A threonine in a loop, offering a partner both its hydroxyl and its backbone, marked the binding site on the target, a MaoC family dehydratase from Lactobacillales. The binder was a helical miniprotein of 71 residues.

Target sequence: MKMKDNAIWLGECEVGDSYVSDTYEVTEEEIIAFAKQYDPQYFHTDPEKAKDSFFKGLASSGWLTAAIMMKLQVASNPFGFDLVGVEVKLEWPSPTRAGDILHIRTEIKDIKMSRSKPNQGILTVETITKNQKDEVRMVMQNKILGFTRPK

Starting binder: SEYDLEPLVESLVNQLKRELEESDDPEEVLAKIYAKVDRIYKSRSEDGGEEDPDYTEEEVKEELREVVEAR

Folding the sequences together gives this model.
């Protein structure tokens, strides 16, 4: 496992720093396939029946949206340390739809250095998942374990 | 520029730069990204919006072309 030369470590970033991911195009086939395995509610699996649902059409499972967001976050991760989540809060303000082209933007909201372990701390980040129309599909607040640069 | 790029536009530019580093055919990479831009802007217009976006489709494509030409 190699570390990036330009990786960012705890103590080298500030609250307000942000980064964006590549885009990800969500297909109807993917929505249905994921839901059949992991969240087989009719409004995630059956486009015709979903028209009469709360979502008024086929909607992605929120958990598929979260899985896509994690893929994008891993790919766009600027940090040199492993991404180890300590606590996460997720909100789904609107459902992801087939044809959405998603991206994420992550912003550092807080940095707390450990009092007992001087080479580590907790970063609080907020990640917002949006489609191409600027519709917010998910908001995550995540506390991750961070480390200072190894010597 | 003195402003941050719109996050979606920044995402497209970053994707292009990365894929150019891994490809022998920059025209093919650019064409793929252009097709995505076309889908994005078509989706925006089909909702009936007339708002002036921060970046027009033409401006986004010009930005992407400049990345290729700077190689």
């Amino acid at each position: 496992m190699k570390m990036k030369d330009n990786a960012i470590w705890l103590g080298e970033c500030e609250v307000g720093d942000s980064y964006v991911s590549d885009t990800y195009e969500v297909t109807e086939e993917e929505i249905i396939a994921f839901a059949k395995q992991y969240d087989p509610q009719y409004f995630h699996t059956d486009p015709e029946k979903a028209k009469d649902s709360f979502f008024k059409g086929l909607a992605s499972s929120g958990w598929l949206t979260a899985a896509i967001m994690m893929k994008l976050q891993v790919a766009s991760n600027p940090f040199g340390f492993d991404l180890v989540g300590v606590e996460v809060k997720l909100e789904w303000p609107s459902p992801t739809r087939a044809g959405d082209i998603l991206h994420i933007r992550t912003e550092i909201k807080d940095i707390k250095m450990s009092r007992s372990k001087p080479n580590q701390g907790i970063l609080t980040v907020e990640t917002i998942t949006k489609n191409q129309k600027d519709e917010v599909r998910m908001v995550m607040q995540n506390k991750i374990l961070g480390f200072t640069r190894p010597k | 520029s003195e402003y941050d790029l719109e996050p979606l536009v920044e995402s497209l530019v970053n994707q292009l730069k990365r894929e150019l580093e891994e490809s022998d055919d920059p025209e093919e990479v650019l064409a793929k990204i252009y097709a995505k831009v076309d889908r994005i802007y078509k989706s925006r217009s089909e909702d009936g919006g007339e708002e002036d976006p921060d970046y027009t489709e033409e401006e986004v494509k010009e930005e992407l072309r400049e990345v290729v030409e700077a190689r």

All structures and outcomes here were computed from a structural model, so they are plausible predictions that no measurement has checked. Each variant was compared with its parent, the best design up to that point.

## Variant 1: S11D+R39L

S11D+R39L was predicted to reduce binding. In the parent, binder Ser11 on helix 1 hydrogen-bonded to the backbone of target Ser21 and Thr23, while Arg39 on helix 2 formed a salt bridge with target Glu25. The variant could not be placed reliably. A carboxylate may sit poorly against that backbone, and leucine cannot pair with glutamate, so either edit could have been responsible.

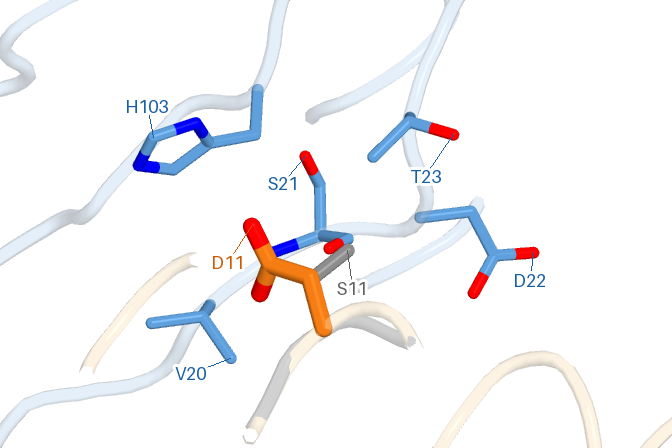
S11D laid onto the parent's pose, with the old side chain gray, the new one orange, and target Val20 to Thr23 and His103 blue. Dashes in these pictures mark polar contacts in a single prediction; the discussion ignores those that don't recur across predictions.

## Variant 2: E10D+L12F+K36S

Carrying E10D+L12F+K36S, the binder was expected to attach less firmly. Its Glu10 had rested on target Val20, Leu12 had grazed target Thr23, and Lys36 had hydrogen-bonded to that threonine. No dependable pose emerged, perhaps because aspartate and serine fell short of their partners or phenylalanine crowded the loop.

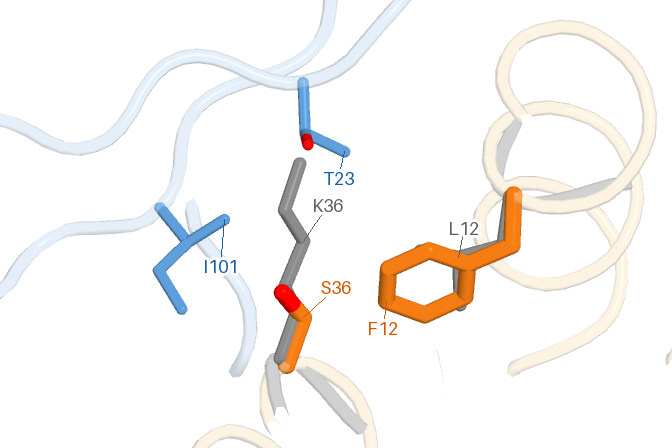
K36S and L12F on the parent's pose, beside target Thr23 and Ile101.

## Variant 3: L8K+Q15R

The modelled outcome of L8K+Q15R was a loss of binding. Binder Leu8 had lain against target His103 and Gln132, and Gln15 against target Asp22. The variant's placement was uncertain, but partly burying a charge where leucine had packed would probably be costly.

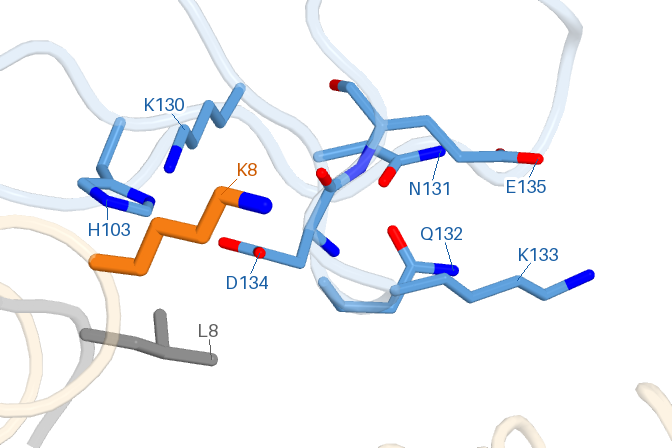
L8K on the parent's pose, with target His103 and Lys130 to Glu135.

## Variant 4: S11A+I40V+D47A

For S11A+I40V+D47A, the prediction was a gain of affinity. Binder Ala11 exchanged serine's hydrogen bonds for packing on target His103. Val40 kept contact with target Gln132 but lost Ile101, and Ala47 gave up a salt bridge to target Lys133.

Elsewhere, binder Leu12 settled against target Thr23, while Asn14 and Gln15 bonded to the backbone of target Val20 and Thr23, respectively. A small side chain at position 11 may have let helix 1 seat better, although its effect was not isolated. All three edits were kept.

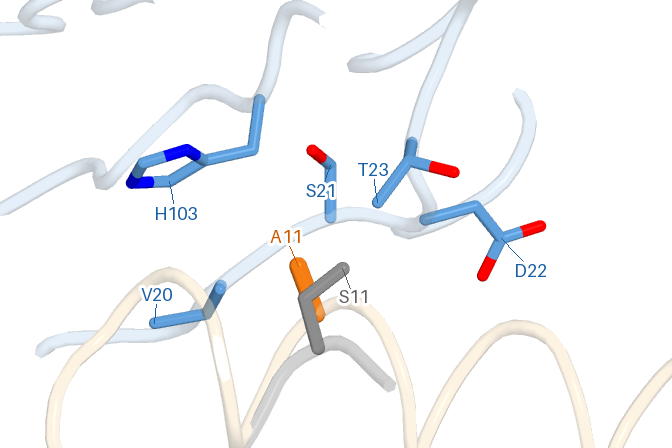
S11A with target Val20 to Thr23 and His103.

## Variant 5: P7D+Q15T

Predicted binding by the P7D+Q15T variant far surpassed that of the parent. Binder Pro7 had only brushed the target, whereas Asp7 packed against target Val20 and Arg105 and formed a salt bridge with the arginine. Thr15 lost glutamine's packing on target Asp22 but kept the bond to the Thr23 backbone and added one to its side chain. Charge pairing and a short, well-placed hydroxyl could both have helped. This became the parent.

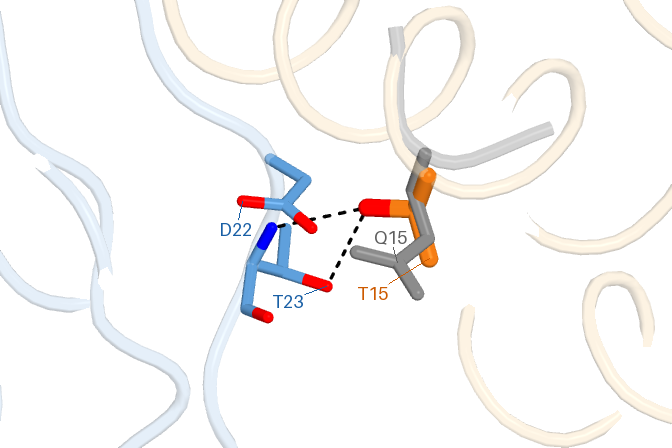
Q15T beside target Asp22 and Thr23.

## Variant 6: V40I+R44P+D54K

With V40I+R44P+D54K, computed affinity was far lower. Binder Ile40 regained target Ile101 and bonded through its backbone to Lys133, but Pro44 lost arginine's hydrogen bond to the target Gln132 backbone. Position 54 made no lasting contact. Binder Glu46 paired with target Arg97 while also approaching the like-charged Glu135. Proline, which lacks an amide hydrogen, may have distorted helix 2 enough to outweigh the new contacts.

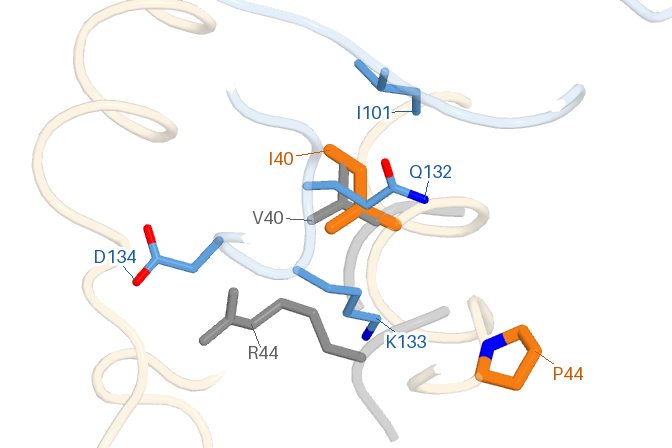
V40I and R44P with target Ile101 and Gln132 to Asp134.

## Variant 7: D4N+T56S

D4N+T56S did essentially nothing to predicted binding. Binder Asn4 replaced a like-charge approach to target Asp134 with a hydrogen bond, and position 56 stayed out of steady contact. The apparently better chemistry may have counted for little in a loop near the chain's end. The parent was retained.

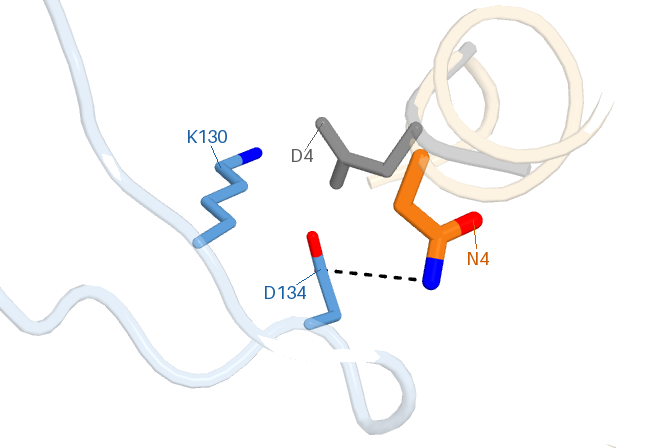
D4N near target Lys130 and Asp134.

## Variant 8: T15H+K36Y+S43Y

Carrying T15H+K36Y+S43Y, the binder was predicted to hold far less firmly. Its Thr15 and Lys36 had hydrogen-bonded to target Thr23, and Ser43 to target Gln132. The model found no convincing arrangement, suggesting that aromatic rings fitted poorly at one or more of these polar contacts.

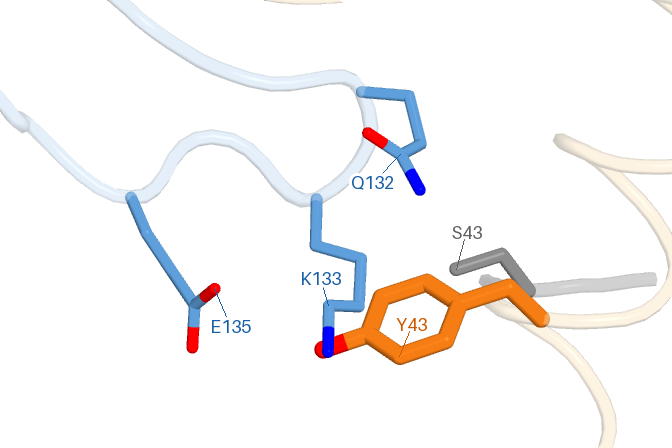
S43Y on the parent's pose, with target Gln132, Lys133 and Glu135.

## Variant 9: L5N+G49I

The computed outcome of L5N+G49I was an improvement in binding. Binder Gly49, in a loop, had made no stable contact, but Ile49 lay against target Lys133, whose methylene chain offers a nonpolar surface. Position 5 remained off the interface, and binder Ser43 lost its packing on target Gln132. The isoleucine was the more visible explanation, though not a proven one, and both edits were carried forward.

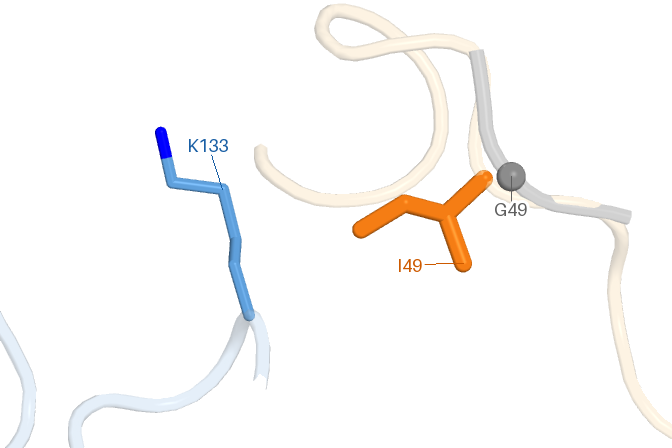
G49I beside target Lys133.

## Variant 10: D4N+Y34L+R44L

For D4N+Y34L+R44L, the model predicted a gain of affinity. Binder Leu44 traded arginine's bond to the target Gln132 backbone for packing on Lys133. Asn4 only skimmed target Asp134, and position 34 had no steady contact. Meanwhile, binder Tyr3 bonded to the Gln132 backbone and Arg18 packed on target Asp22. Unlike proline, leucine suits a helix, which may explain the contrast with variant 6. All three edits entered the parent.

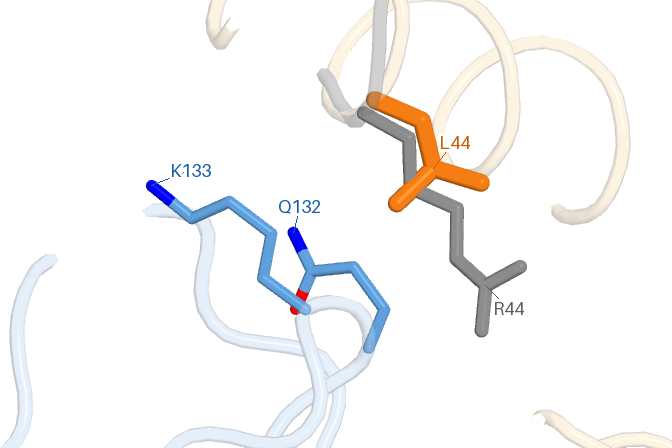
R44L with target Gln132 and Lys133.

## Variant 11: D7P+N14H

Modelled binding by the D7P+N14H variant trailed far behind the parent's. Binder Pro7 touched target His103 but forfeited the Arg105 salt bridge. His14 packed on target Ser21 and bonded to Asp22, replacing asparagine's bonds to the Val20 and Ser21 backbone. Binder Thr15 also lost its bond to the target Thr23 side chain, suggesting that helix 1 had shifted.

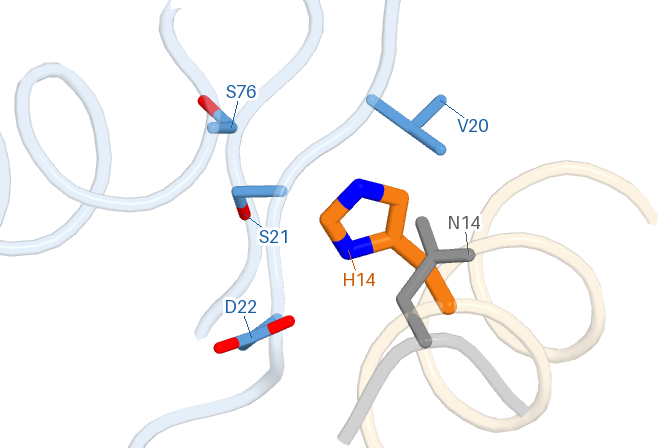
N14H with target Val20, Ser21, Asp22 and Ser76.

## Variant 12: E21A+Y55E

With E21A+Y55E, predicted affinity was much lower. Neither binder residue had steadily touched the target, yet the variant had no reliable pose. The contacts did not explain this, and an effect on the binder's fold remained conjecture.

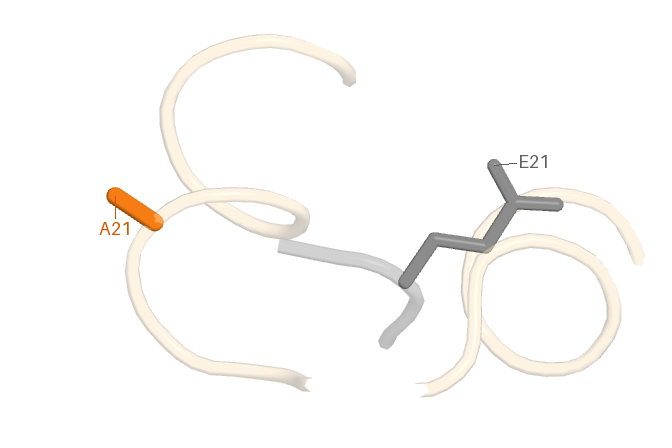
E21A on the parent's pose, with no target residue near enough to draw.

## Variant 13: Y3T+T15E+R18G

Y3T+T15E+R18G sharply reduced predicted binding. Binder Tyr3 had engaged target Gln132 to Asp134, and Thr15 had held target Thr23. Arg18 had bridged to target Asp22 and bonded to the Ala75 backbone. The variant's pose was unresolved, but glycine cannot replace arginine's contacts, and Glu15 probably brought negative charge near Asp22.

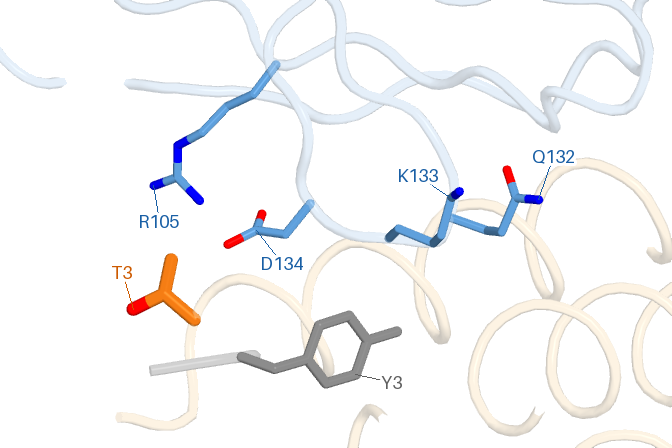
Y3T on the parent's pose, with target Arg105 and Gln132 to Asp134.

## Variant 14: R18K+K36N

Carrying R18K+K36N, the binder was expected to attach much more weakly. Its Lys18 preserved the salt bridge to target Asp22 but lost arginine's packing and its bond to Ala75. Asn36 lost lysine's bond to target Thr23 and scarcely reached Ile101. Keeping the charge at position 18 did not rescue this variant, which suggests that shape or reach mattered at one or both positions.

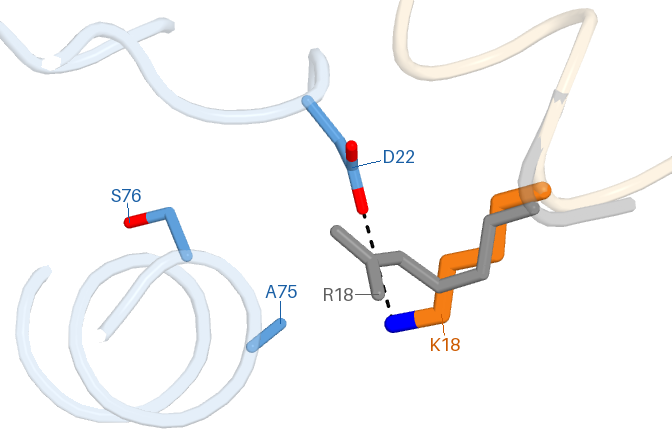
R18K with target Asp22, Ala75 and Ser76.

## Variant 15: E28A+L64H

The predicted outcome of E28A+L64H was a large loss of binding. Binder Glu28 on helix 2 and Leu64 on helix 3 had no persistent target contacts to account for it, and the variant could not be positioned with confidence. Histidine may have disturbed packing within the binder.

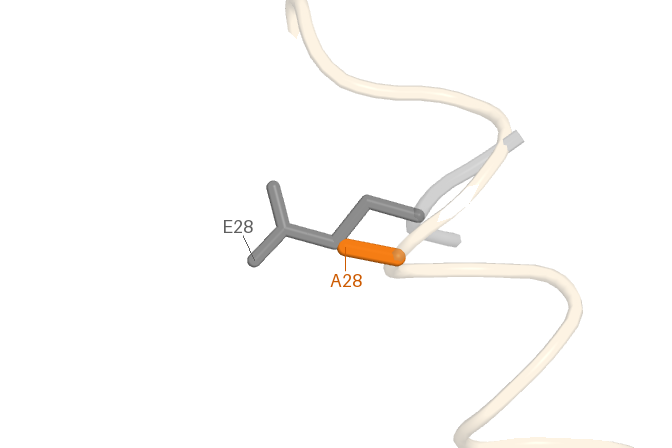
E28A, with no target residue close enough to show.

## Variant 16: L8I+E10D+T15I

For L8I+E10D+T15I, the prediction was a steep loss of affinity. Binder Leu8 had packed on target His103 and Gln132, and Glu10 on target Val20. No trustworthy pose remained. Ile15 lacked the hydroxyl that threonine had offered target Thr23, while the branching of Ile8 and the shortness of Asp10 may also have impaired the fit.

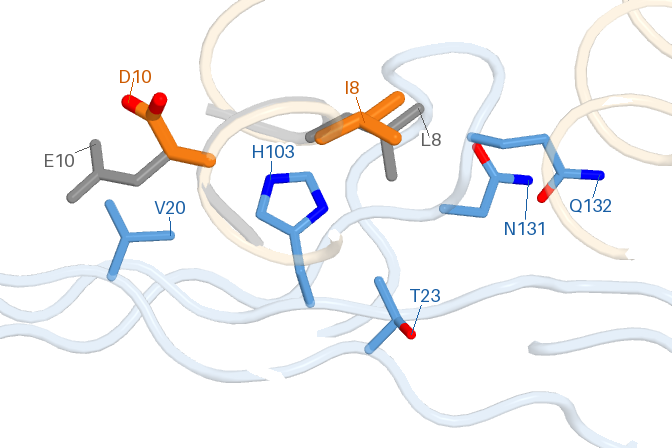
L8I and E10D on the parent's pose, with target Val20, Thr23, His103, Asn131 and Gln132.

## What the target wanted

Variant 10 was the best design, with predicted binding far better than that of the start. It carried D4N+L5N+P7D+S11A+Q15T+Y34L+I40V+R44L+D47A+G49I.

Final binder: SEYNNEDLVEALVNTLKRELEESDDPEEVLAKILAKVDRVYKSLSEAGIEEDPDYTEEEVKEELREVVEAR

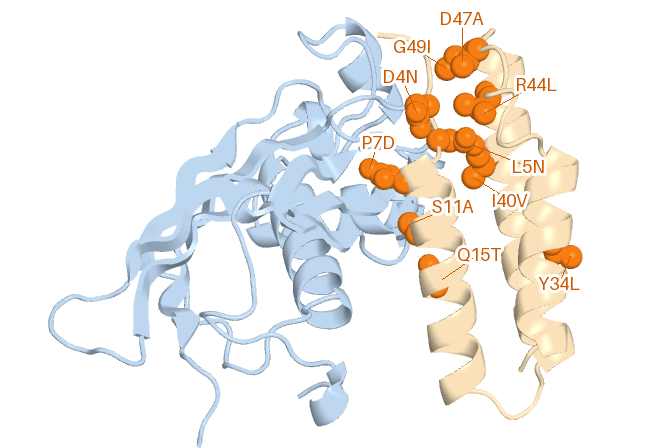
The final complex, with the target pale blue, the binder pale orange and side chains differing from the start as orange spheres.

Because edits always came in groups, preferences at single positions are inferences. On binder helix 1, the predictions favored Asp7 opposite target Arg105, Leu8 and a small Ala11 against His103, and Glu10 on Val20. They also favored compact polar residues, Asn14 and Thr15, along the target's Val20 to Thr23 stretch, with Arg18 reaching both Asp22 and Ala75.

On helix 2, the favored designs retained long basic side chains, Lys36 and Arg39, for target Thr23 and Glu25, and small ones, Val40 and Ser43, beside target Gln132. Binder Tyr3, Leu44 and Ile49 supplied nonpolar surface around target Lys133.

The predictions disfavored variants with charge at binder position 8 or 11, bulkier replacements for Thr15, shorter side chains at 18 or 36, or proline at 7 or 44. They also argued for caution away from the interface, where the paired edits at 21 and 55, and at 28 and 64, brought large predicted losses.